# Mutations in a nanobody directed at a DUF2281 domain

The nanobody covers a surface formed by one loop and the neighbouring strands of a DUF2281 domain-containing protein from Bacteroidota. Nonpolar side chains lie there alongside acidic and other polar ones. All structures and outcomes described here are a model's predictions about the interface, and none comes from an experiment.

Target sequence: MKGIIRYIKNDICAIELQNTFFVIFEDFLGISDVDDIVSGNLESLGETNIRNESKNMDLVGFLDDIYLNEDEAKEKLKS

Starting nanobody: QVQLQESGGGLVQAGGSLRLSCAASGNGFSNMIMGWYRQAPGKEREFVAAILYDGSPIYADSVKGRFTISRDNAKNTVYLQMNSLKPEDTAVYYCASLRYKYWGQGTQVTVSS

Co-folded model of the target and the binder:
């Protein structure tokens, strides 16, 4: 599945999915930017590898939260 | 706490090779995602390569096909084999534990034309 990174704080990405839910992904490599397109398993919590299609690079990181709306995702980044 | 120490840097001619080593102190190395970053004078630090727990590597496009990252969990060491070196590879190279954000002090690599 694909998503678009809408917000980033301290390498923690809020990713909007095609189903309009948001997920929270910590990019351990620290290379992602807002508006990057990512793909992979974006609905299973925990450490996971995903693809940054915009950078043509695999990412390793941690999927911290799923099934958020936009306001909930923004609130998670304030932490 | 983990301490990281890089070694193996130096002066090399373009087209040459170097192997960097990063020794980690402490327990838990086998559970760490390890990586290499570099910083040239006047530039921001950039990602070079990472190696996962199982030995799977991730490379920046600028080094794919030329650099190889590897790890030896028995020796608590991560390596960066650098082949086909270019002057653009000149930088201080830093070893890192990515998730826990431990950094080495860096080793200088200078590639002369």
């Amino acid at each position: 599945m694909k998503g678009i990174i809408r917000y980033i704080k301290n390498d923690i990405c809020a990713i909007e999915l095609q189903n309009t839910f948001f997920v929270i992904f910590e990019d351990f490599l620290g290379i992602s930017d807002v508006d990057d397109i990512v793909s992979g398993n974006l609905e299973s919590l925990g450490e996971t590898n995903i693809r940054n299609e915009s950078k043509n690079m695999d990412l390793v990181g941690f999927l911290d939260d799923i099934y958020l709306n936009e306001d909930e995702a923004k609130e998670k980044l304030k932490s | 706490q983990v301490q990281l120490q890089e070694s193996g840097g130096g002066l090399v001619q373009a087209g040459g090779s170097l192997r960097l080593s990063c020794a980690a102190s402490g327990n838990g190395f086998s559970n760490m995602i390890m990586g290499w970053y570099r910083q040239a004078p006047g530039k921001e630090r950039e990602f070079v390569a990472a190696i996962l727990y199982d030995g799977s590597p991730i490379y920046a496009d600028s080094v794919k096909g030329r650099f190889t990252i590897s790890r030896d969990n028995a020796k608590n060491t991560v390596y960066l084999q650098m082949n086909s070196l270019k002057p653009e590879d000149t930088a201080v190279y830093y070893c890192a534990s990515l998730r826990y954000k431990y950094w080495g002090q860096g080793t200088q690599v200078t590639v002369s034309s």

Residues are numbered sequentially along each chain, without an antibody numbering scheme. At the outset, binder Ile33, Phe47, Leu52, Ile58, Leu98 and Arg99 rest against a largely nonpolar patch that includes target Phe28, Leu29 and Ile31 in the loop and Met57 and Val60 in a strand. Binder Tyr37 hydrogen-bonds to the backbone of target Leu29, and binder Tyr53 to target Glu47. Mutations always refer to the binder, and each mutant is made from and compared with the incumbent, the best design up to that point.

## Met32Arg/Arg99Pro

Met32Arg/Arg99Pro is expected to be a stronger binder than the starting design and becomes the incumbent. Neither side chain at CDR1 position 32 contacts the target steadily. In CDR3, proline keeps the contact with target Phe28 but gives up Phe62. Binder Lys101 gains a salt bridge to target Asp11, while binder Leu98 loosens against target Leu29. Proline may stiffen the loop usefully, although the two mutations cannot be judged separately.

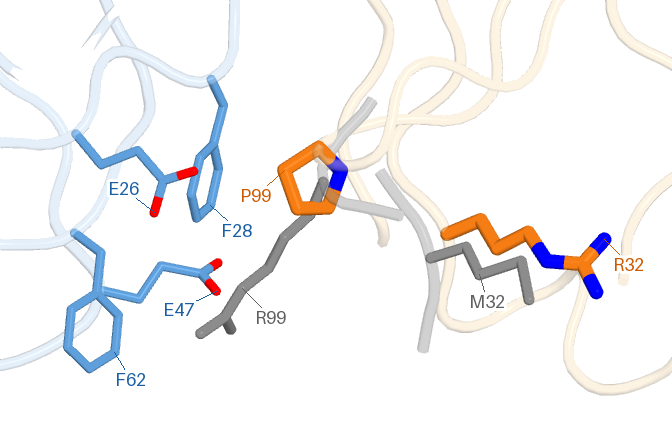
Arg99Pro and Met32Arg near target Glu26, Phe28, Glu47 and Phe62, with old side chains gray, new ones orange and target residues blue. Here and below, any dashes link polar atoms that lie close in one sampled model; the description keeps to bonds found in a majority of the models.

## Leu52Tyr/Tyr59Gln

The CDR2 pair Leu52Tyr/Tyr59Gln is predicted to be highly damaging. In the incumbent, Leu52 lies against target Val60 and Tyr59 grazes target Met57, whereas the mutant has no reliable placement. A rigid aromatic ring may fit poorly beside Val60, though the loss of Tyr59 could also matter.

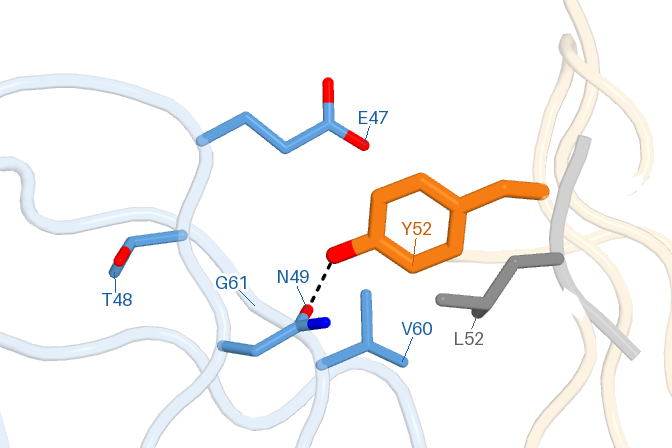
Leu52Tyr beside target Glu47, Thr48, Asn49, Val60 and Gly61.

## Ser56Lys/Pro99Val

Ser56Lys/Pro99Val is predicted to be advantageous, and both mutations are carried forward. In CDR2, where serine had no steady partner, lysine forms a salt bridge with target Asp58. Val99 meets target Phe28 more lightly than proline did.

Elsewhere, binder Arg32 now lies against target Glu47 and forms a salt bridge with it, and binder Lys101 switches from target Asp11 to Glu26. The hydrogen bonds from binder Tyr53 to target Glu47 and from binder Asp61 to target Asn56 disappear. Better pairing with the target's acidic groups plausibly outweighs these losses.

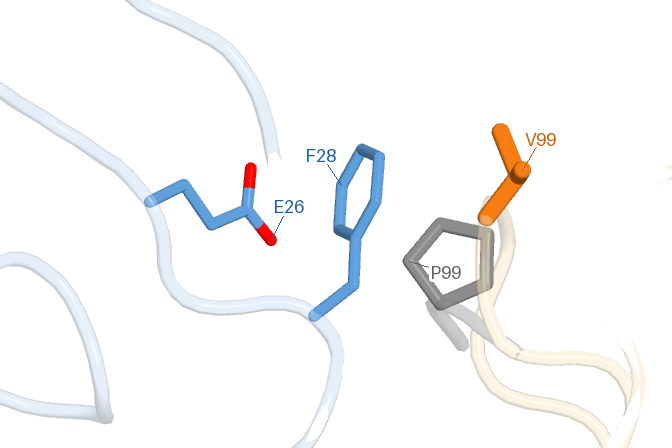
Pro99Val with target Glu26 and Phe28.

## Ile58Val/Tyr59Pro

A far weaker binder is expected from Ile58Val/Tyr59Pro, which the model cannot dock with confidence. Ile58 in CDR2 spans target Leu29, Met57, Asp58 and Val60, and valine offers one carbon less to fill that space. Proline removes the ring that brushes target Met57 and may also distort the binder's backbone.

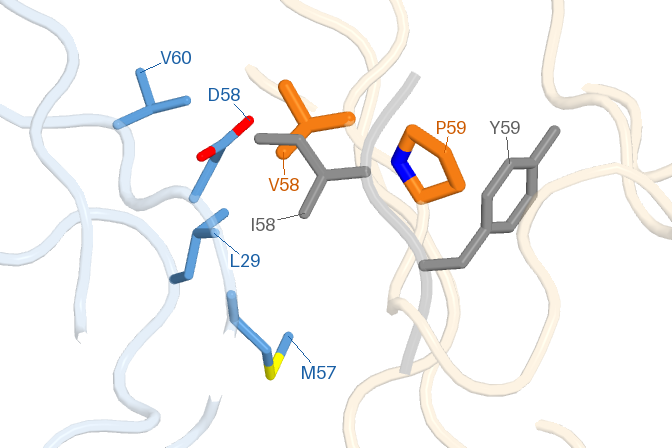
Ile58Val and Tyr59Pro with target Leu29, Met57, Asp58 and Val60.

## Arg32Val/Ile58Val

Arg32Val/Ile58Val is also expected to bind much more weakly. Valine at position 32 cannot replace the salt bridge to target Glu47, and valine at 58 again shortens a side chain on the nonpolar patch. No dependable pose emerges, and either loss could be responsible.

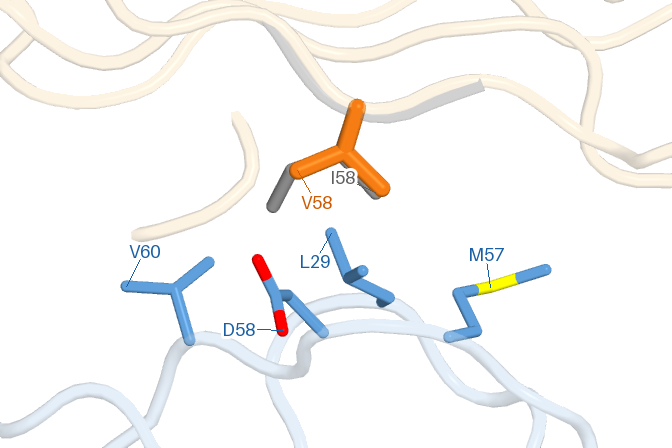
Ile58Val, laid onto the incumbent's pose, with target Leu29, Met57, Asp58 and Val60.

## Arg32His/Ile33Arg

In CDR1, Arg32His/Ile33Arg is predicted to be severely damaging and leaves the binding mode uncertain. Histidine is shorter than arginine and mostly neutral, making it a poorer partner for target Glu47. Ile33 sits against target Phe28 and Val60, where arginine would probably force a charge into nonpolar surroundings.

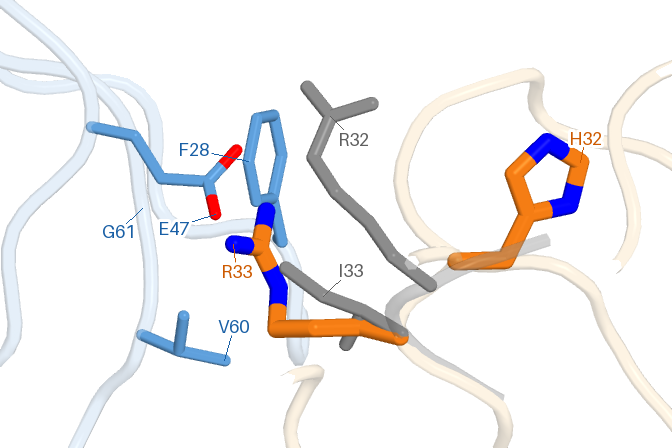
Ile33Arg and Arg32His, laid onto the incumbent's pose, with target Phe28, Glu47, Val60 and Gly61.

## Ile33His/Ile58Arg

Predicted binding falls steeply with Ile33His/Ile58Arg, and no convincing complex is obtained. These isoleucines flank target Val60, with Ile33 also covering Phe28 and Ile58 covering Leu29 and Met57. Polar replacements probably spoil that hydrophobic fit, even with target Asp58 nearby as a possible partner for arginine.

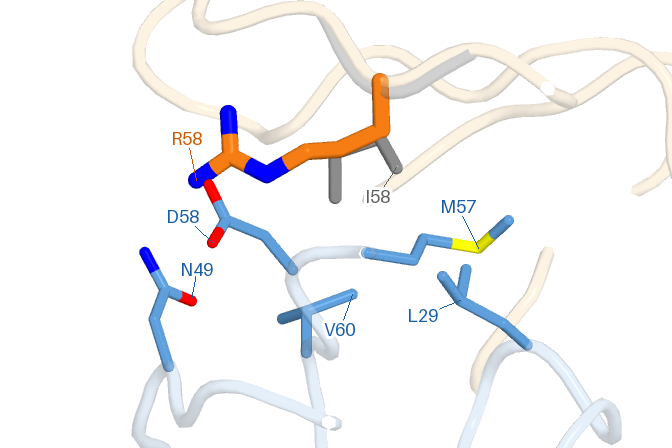
Ile58Arg, laid onto the incumbent's pose, with target Leu29, Asn49, Met57, Asp58 and Val60.

## Ile58Val/Leu98Glu

Ile58Val/Leu98Glu is expected to be a much weaker binder, again without a settled pose. Besides trimming position 58, it replaces a CDR3 leucine that skims target Phe28 and Leu29. Glutamate is an unlikely match for those side chains and adds negative charge near an already acidic surface.

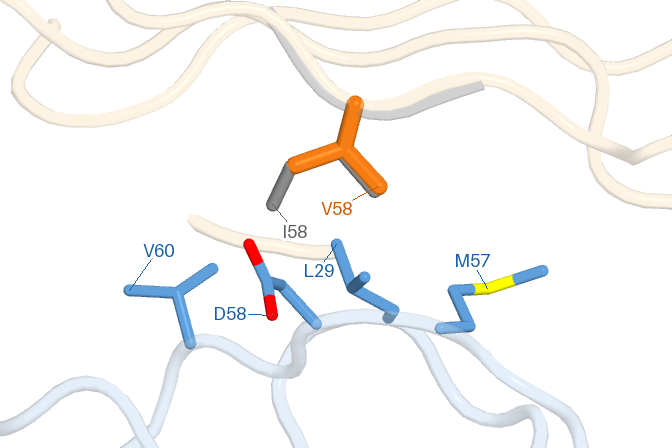
Ile58Val, laid onto the incumbent's pose, with target Leu29, Met57, Asp58 and Val60.

## Ile33Lys/Ala50Lys

The prediction for Ile33Lys/Ala50Lys is strongly damaging. Ile33 covers target Phe28 and Val60, and the small Ala50 in CDR2 only just reaches target Leu29. The mutant cannot be placed reliably, perhaps because the lysines crowd the patch and bury their charges. Positive charge evidently does not suit every part of this acidic target.

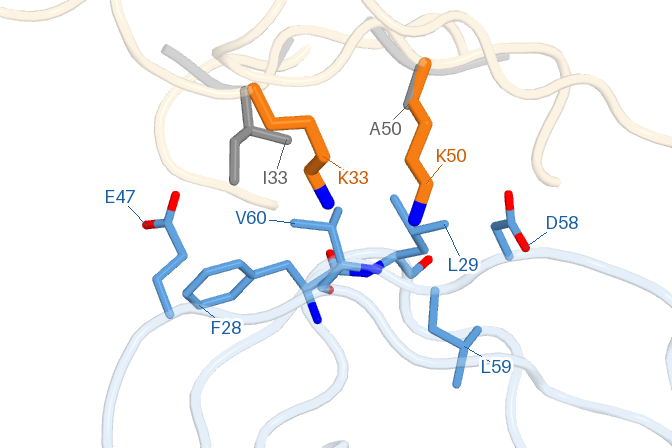
Ile33Lys and Ala50Lys, laid onto the incumbent's pose, with target Phe28, Leu29, Glu47, Asp58, Leu59 and Val60.

## Arg32Tyr/Lys56Arg

Arg32Tyr/Lys56Arg is expected to bind far more weakly than the incumbent. Tyr32 finds no steady partner, so the salt bridge to target Glu47 is lost. Arg56 keeps the positive charge but merely grazes target Asn49 instead of pairing with Asp58, and binder Ile58 also loses touch with target Asp58. Binder Tyr53 returns to lie against target Glu47 and hydrogen-bond with it, which apparently does not compensate for the missing ion pairs.

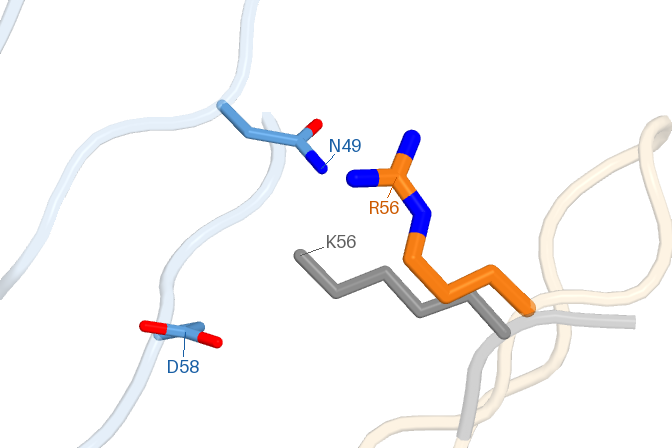
Lys56Arg with target Asn49 and Asp58.

## Ala50Tyr/Tyr59Leu

Ala50Tyr/Tyr59Leu is predicted to be very damaging, and its orientation on the target is unresolved. Both original CDR2 residues make only slight contact, Ala50 with target Leu29 and Tyr59 with target Met57. Such light contact need not imply spare room, and tyrosine may be too large for position 50. A cost from changing Tyr59 remains possible.

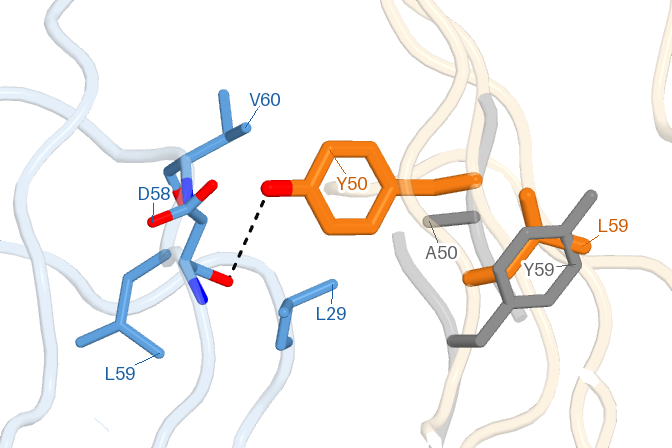
Ala50Tyr and Tyr59Leu with target Leu29, Asp58, Leu59 and Val60.

## Leu52Phe/Leu98Met

With Leu52Phe/Leu98Met, the nanobody is expected to be a far weaker binder, and its pose shifts. Phe52 leaves target Val60 for Glu47, Thr48 and Asn49, while Met98 settles against target Phe28. Binder Ala50 now meets target Val60, binder Ile33 gains a backbone hydrogen bond with target Glu47, and binder Tyr37 moves its hydrogen bond from the backbone of target Leu29 to that of Phe28.

Meanwhile, binder Ile33 loses target Phe28 and binder Phe47 loses target Ile31. The new contacts seem a poor exchange for the original nonpolar fit.

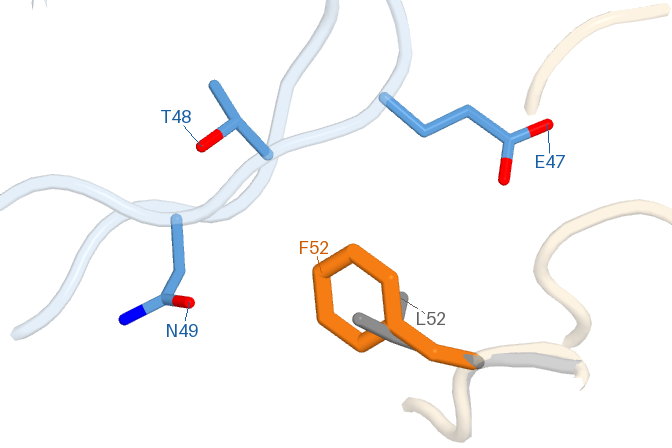
Leu52Phe with target Glu47, Thr48 and Asn49, the old binder laid onto the new pose.

## Ile58Leu/Leu98Ile

Although it only exchanges isomers, Ile58Leu/Leu98Ile is predicted to be highly damaging and yields no trustworthy pose. Size and hydrophobicity are unchanged, which points to shape. Branching may matter more at position 58, fitted against target Leu29, Met57, Asp58 and Val60, than at 98, which only brushes target Phe28 and Leu29.

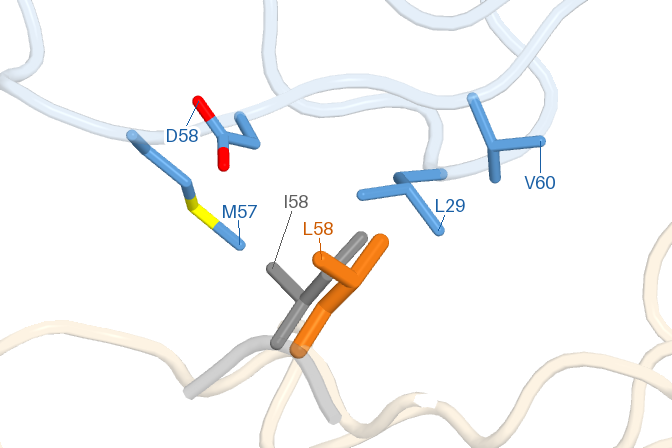
Ile58Leu with target Leu29, Met57, Asp58 and Val60.

## Leu52Ile/Ile58Thr

Much weaker binding is expected for Leu52Ile/Ile58Thr, whose docking is uncertain. Both positions contact target Val60. Isoleucine moves the branch at 52 closer to the backbone, while threonine shortens position 58 and brings a hydroxyl toward target Leu29 and Met57. Either change could disturb the fit.

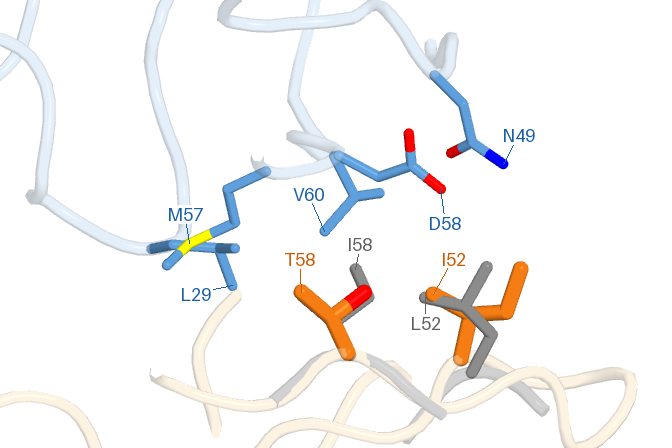
Ile58Thr and Leu52Ile, laid onto the incumbent's pose, with target Leu29, Asn49, Met57, Asp58 and Val60.

## Lys56Asn/Val99Trp

Lys56Asn/Val99Trp is predicted to do severe damage, and the model finds no consistent placement. Asparagine lacks the charge and reach with which lysine pairs with target Asp58. Tryptophan adds considerable bulk where valine lightly meets target Phe28, and it may crowd the target loop.

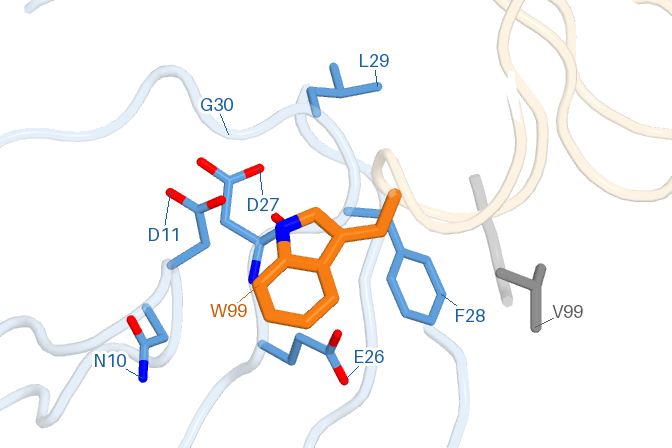
Val99Trp, laid onto the incumbent's pose, with target Asn10, Asp11, Glu26, Asp27, Phe28, Leu29 and Gly30.

## Leu52Gln/Pro57Ala

Leu52Gln/Pro57Ala is expected to be a stronger binder and replaces the incumbent. Gln52 keeps the contact with target Val60 and adds a hydrogen bond to target Asn49. A flexible side chain with a polar tip plausibly suits this boundary between nonpolar and polar surface. Neither residue at position 57 engages the target steadily, but removing proline may relax CDR2, so the gain cannot be assigned to glutamine alone.

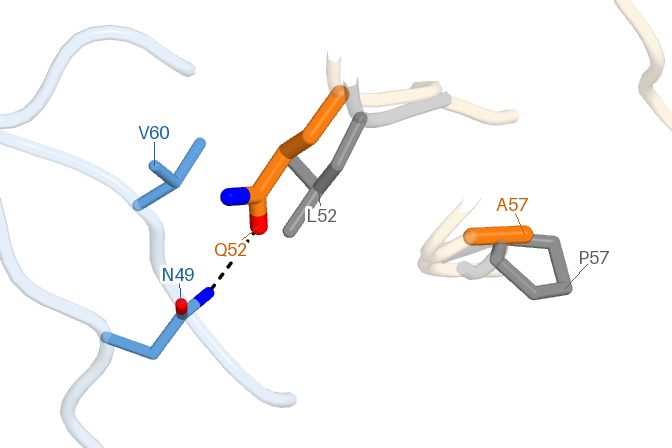
Leu52Gln and Pro57Ala with target Asn49 and Val60.

## Arg32Lys/Lys101Trp

Against the new incumbent, Arg32Lys/Lys101Trp is predicted to be strongly damaging, with no well-defined pose. Lysine retains the charge at 32 but may not reproduce arginine's reach and geometry toward target Glu47. In CDR3, Lys101 skirts target Glu26, Asp27 and Phe28, so tryptophan removes a positive charge beside acidic residues while adding bulk.

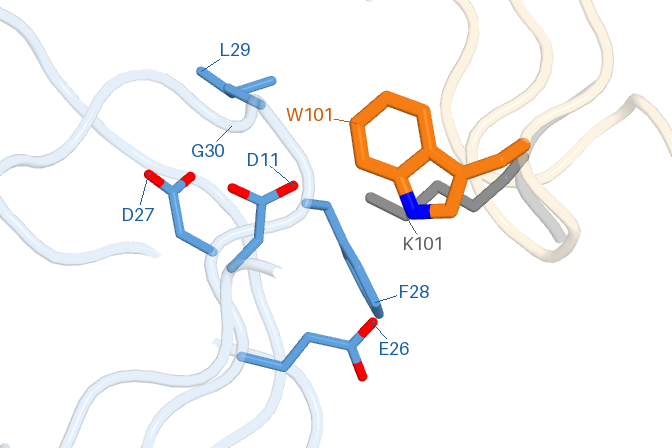
Lys101Trp, laid onto the incumbent's pose, with target Asp11, Glu26, Asp27, Phe28, Leu29 and Gly30.

## Ile58Leu/Leu98Phe

Ile58Leu/Leu98Phe is expected to be a much weaker binder and cannot be positioned with confidence. Ile58 now lies along target Met57, Asp58, Leu59 and Val60 as well as Leu29, and leucine may follow that contour poorly. Phenylalanine could also crowd target Phe28 and Leu29, which Leu98 only skims.

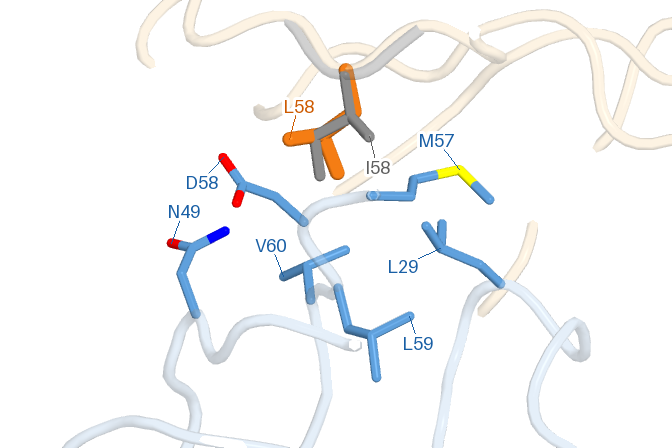
Ile58Leu, laid onto the incumbent's pose, with target Leu29, Asn49, Met57, Asp58, Leu59 and Val60.

## Arg32Tyr/Val99Leu

For Arg32Tyr/Val99Leu, the prediction is a far weaker binder. Leu99 rests against target Phe28, as Val99 does in the incumbent, whereas Tyr32 has no steady contact. The lost salt bridge to target Glu47 is the likelier cause, although leucine's effect is not isolated.

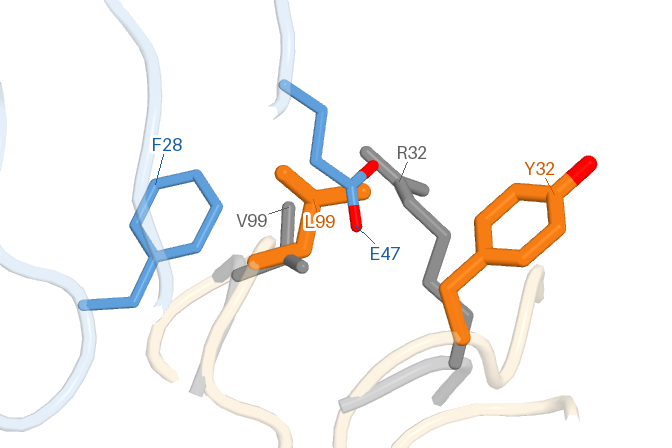
Arg32Tyr and Val99Leu with target Phe28 and Glu47.

## The resulting design

The best design overall is the Leu52Gln/Pro57Ala mutant, which differs from the start by Met32Arg/Leu52Gln/Ser56Lys/Pro57Ala/Arg99Val. It is expected to be a far stronger binder than the starting nanobody, and its interface is modelled with confidence.

Final sequence: QVQLQESGGGLVQAGGSLRLSCAASGNGFSNRIMGWYRQAPGKEREFVAAIQYDGKAIYADSVKGRFTISRDNAKNTVYLQMNSLKPEDTAVYYCASLVYKYWGQGTQVTVSS

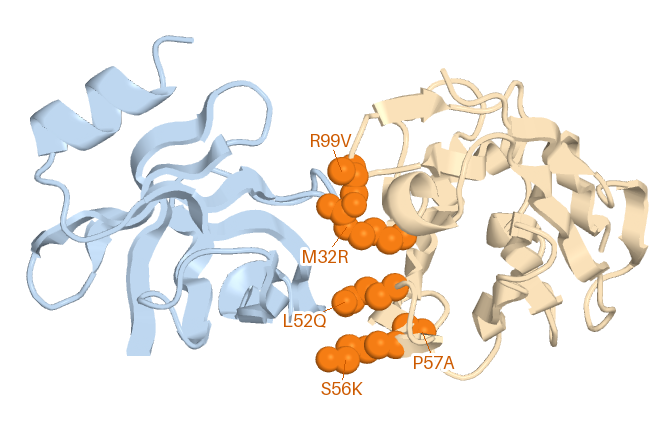
The whole final complex, with the target pale blue, the binder pale orange and side chains that differ from the start as orange spheres.

## What the target wants from a binder

The predictions favor a closely fitted nonpolar centre. Binder Ile33 covers target Phe28 and Val60, binder Ile58 spans target Leu29 and the strand from Met57 to Val60, and binder Val99 meets target Phe28. The framework, never mutated here, contributes Phe47 against target Leu29, Ile31 and Met57, and Tyr37 hydrogen-bonded to the backbone of target Leu29.

Around that centre, they favor long polar side chains: Arg32 for a salt bridge to target Glu47, and Gln52 to contact target Val60 while hydrogen-bonding to Asn49. Lys56 is also preferred, although in the final model it lies against target Asn49 and its earlier bridge to Asp58 is not evident.

The predictions disfavor polar or charged residues at 33, any tested replacement of Ile58 or Arg32, large side chains at 50, aromatic rings at 52 and tryptophan at 99 or 101. Mutants that alter Tyr59 or Leu98 also fare poorly. Because every mutant carries a pair of mutations, these preferences for individual positions remain inferences.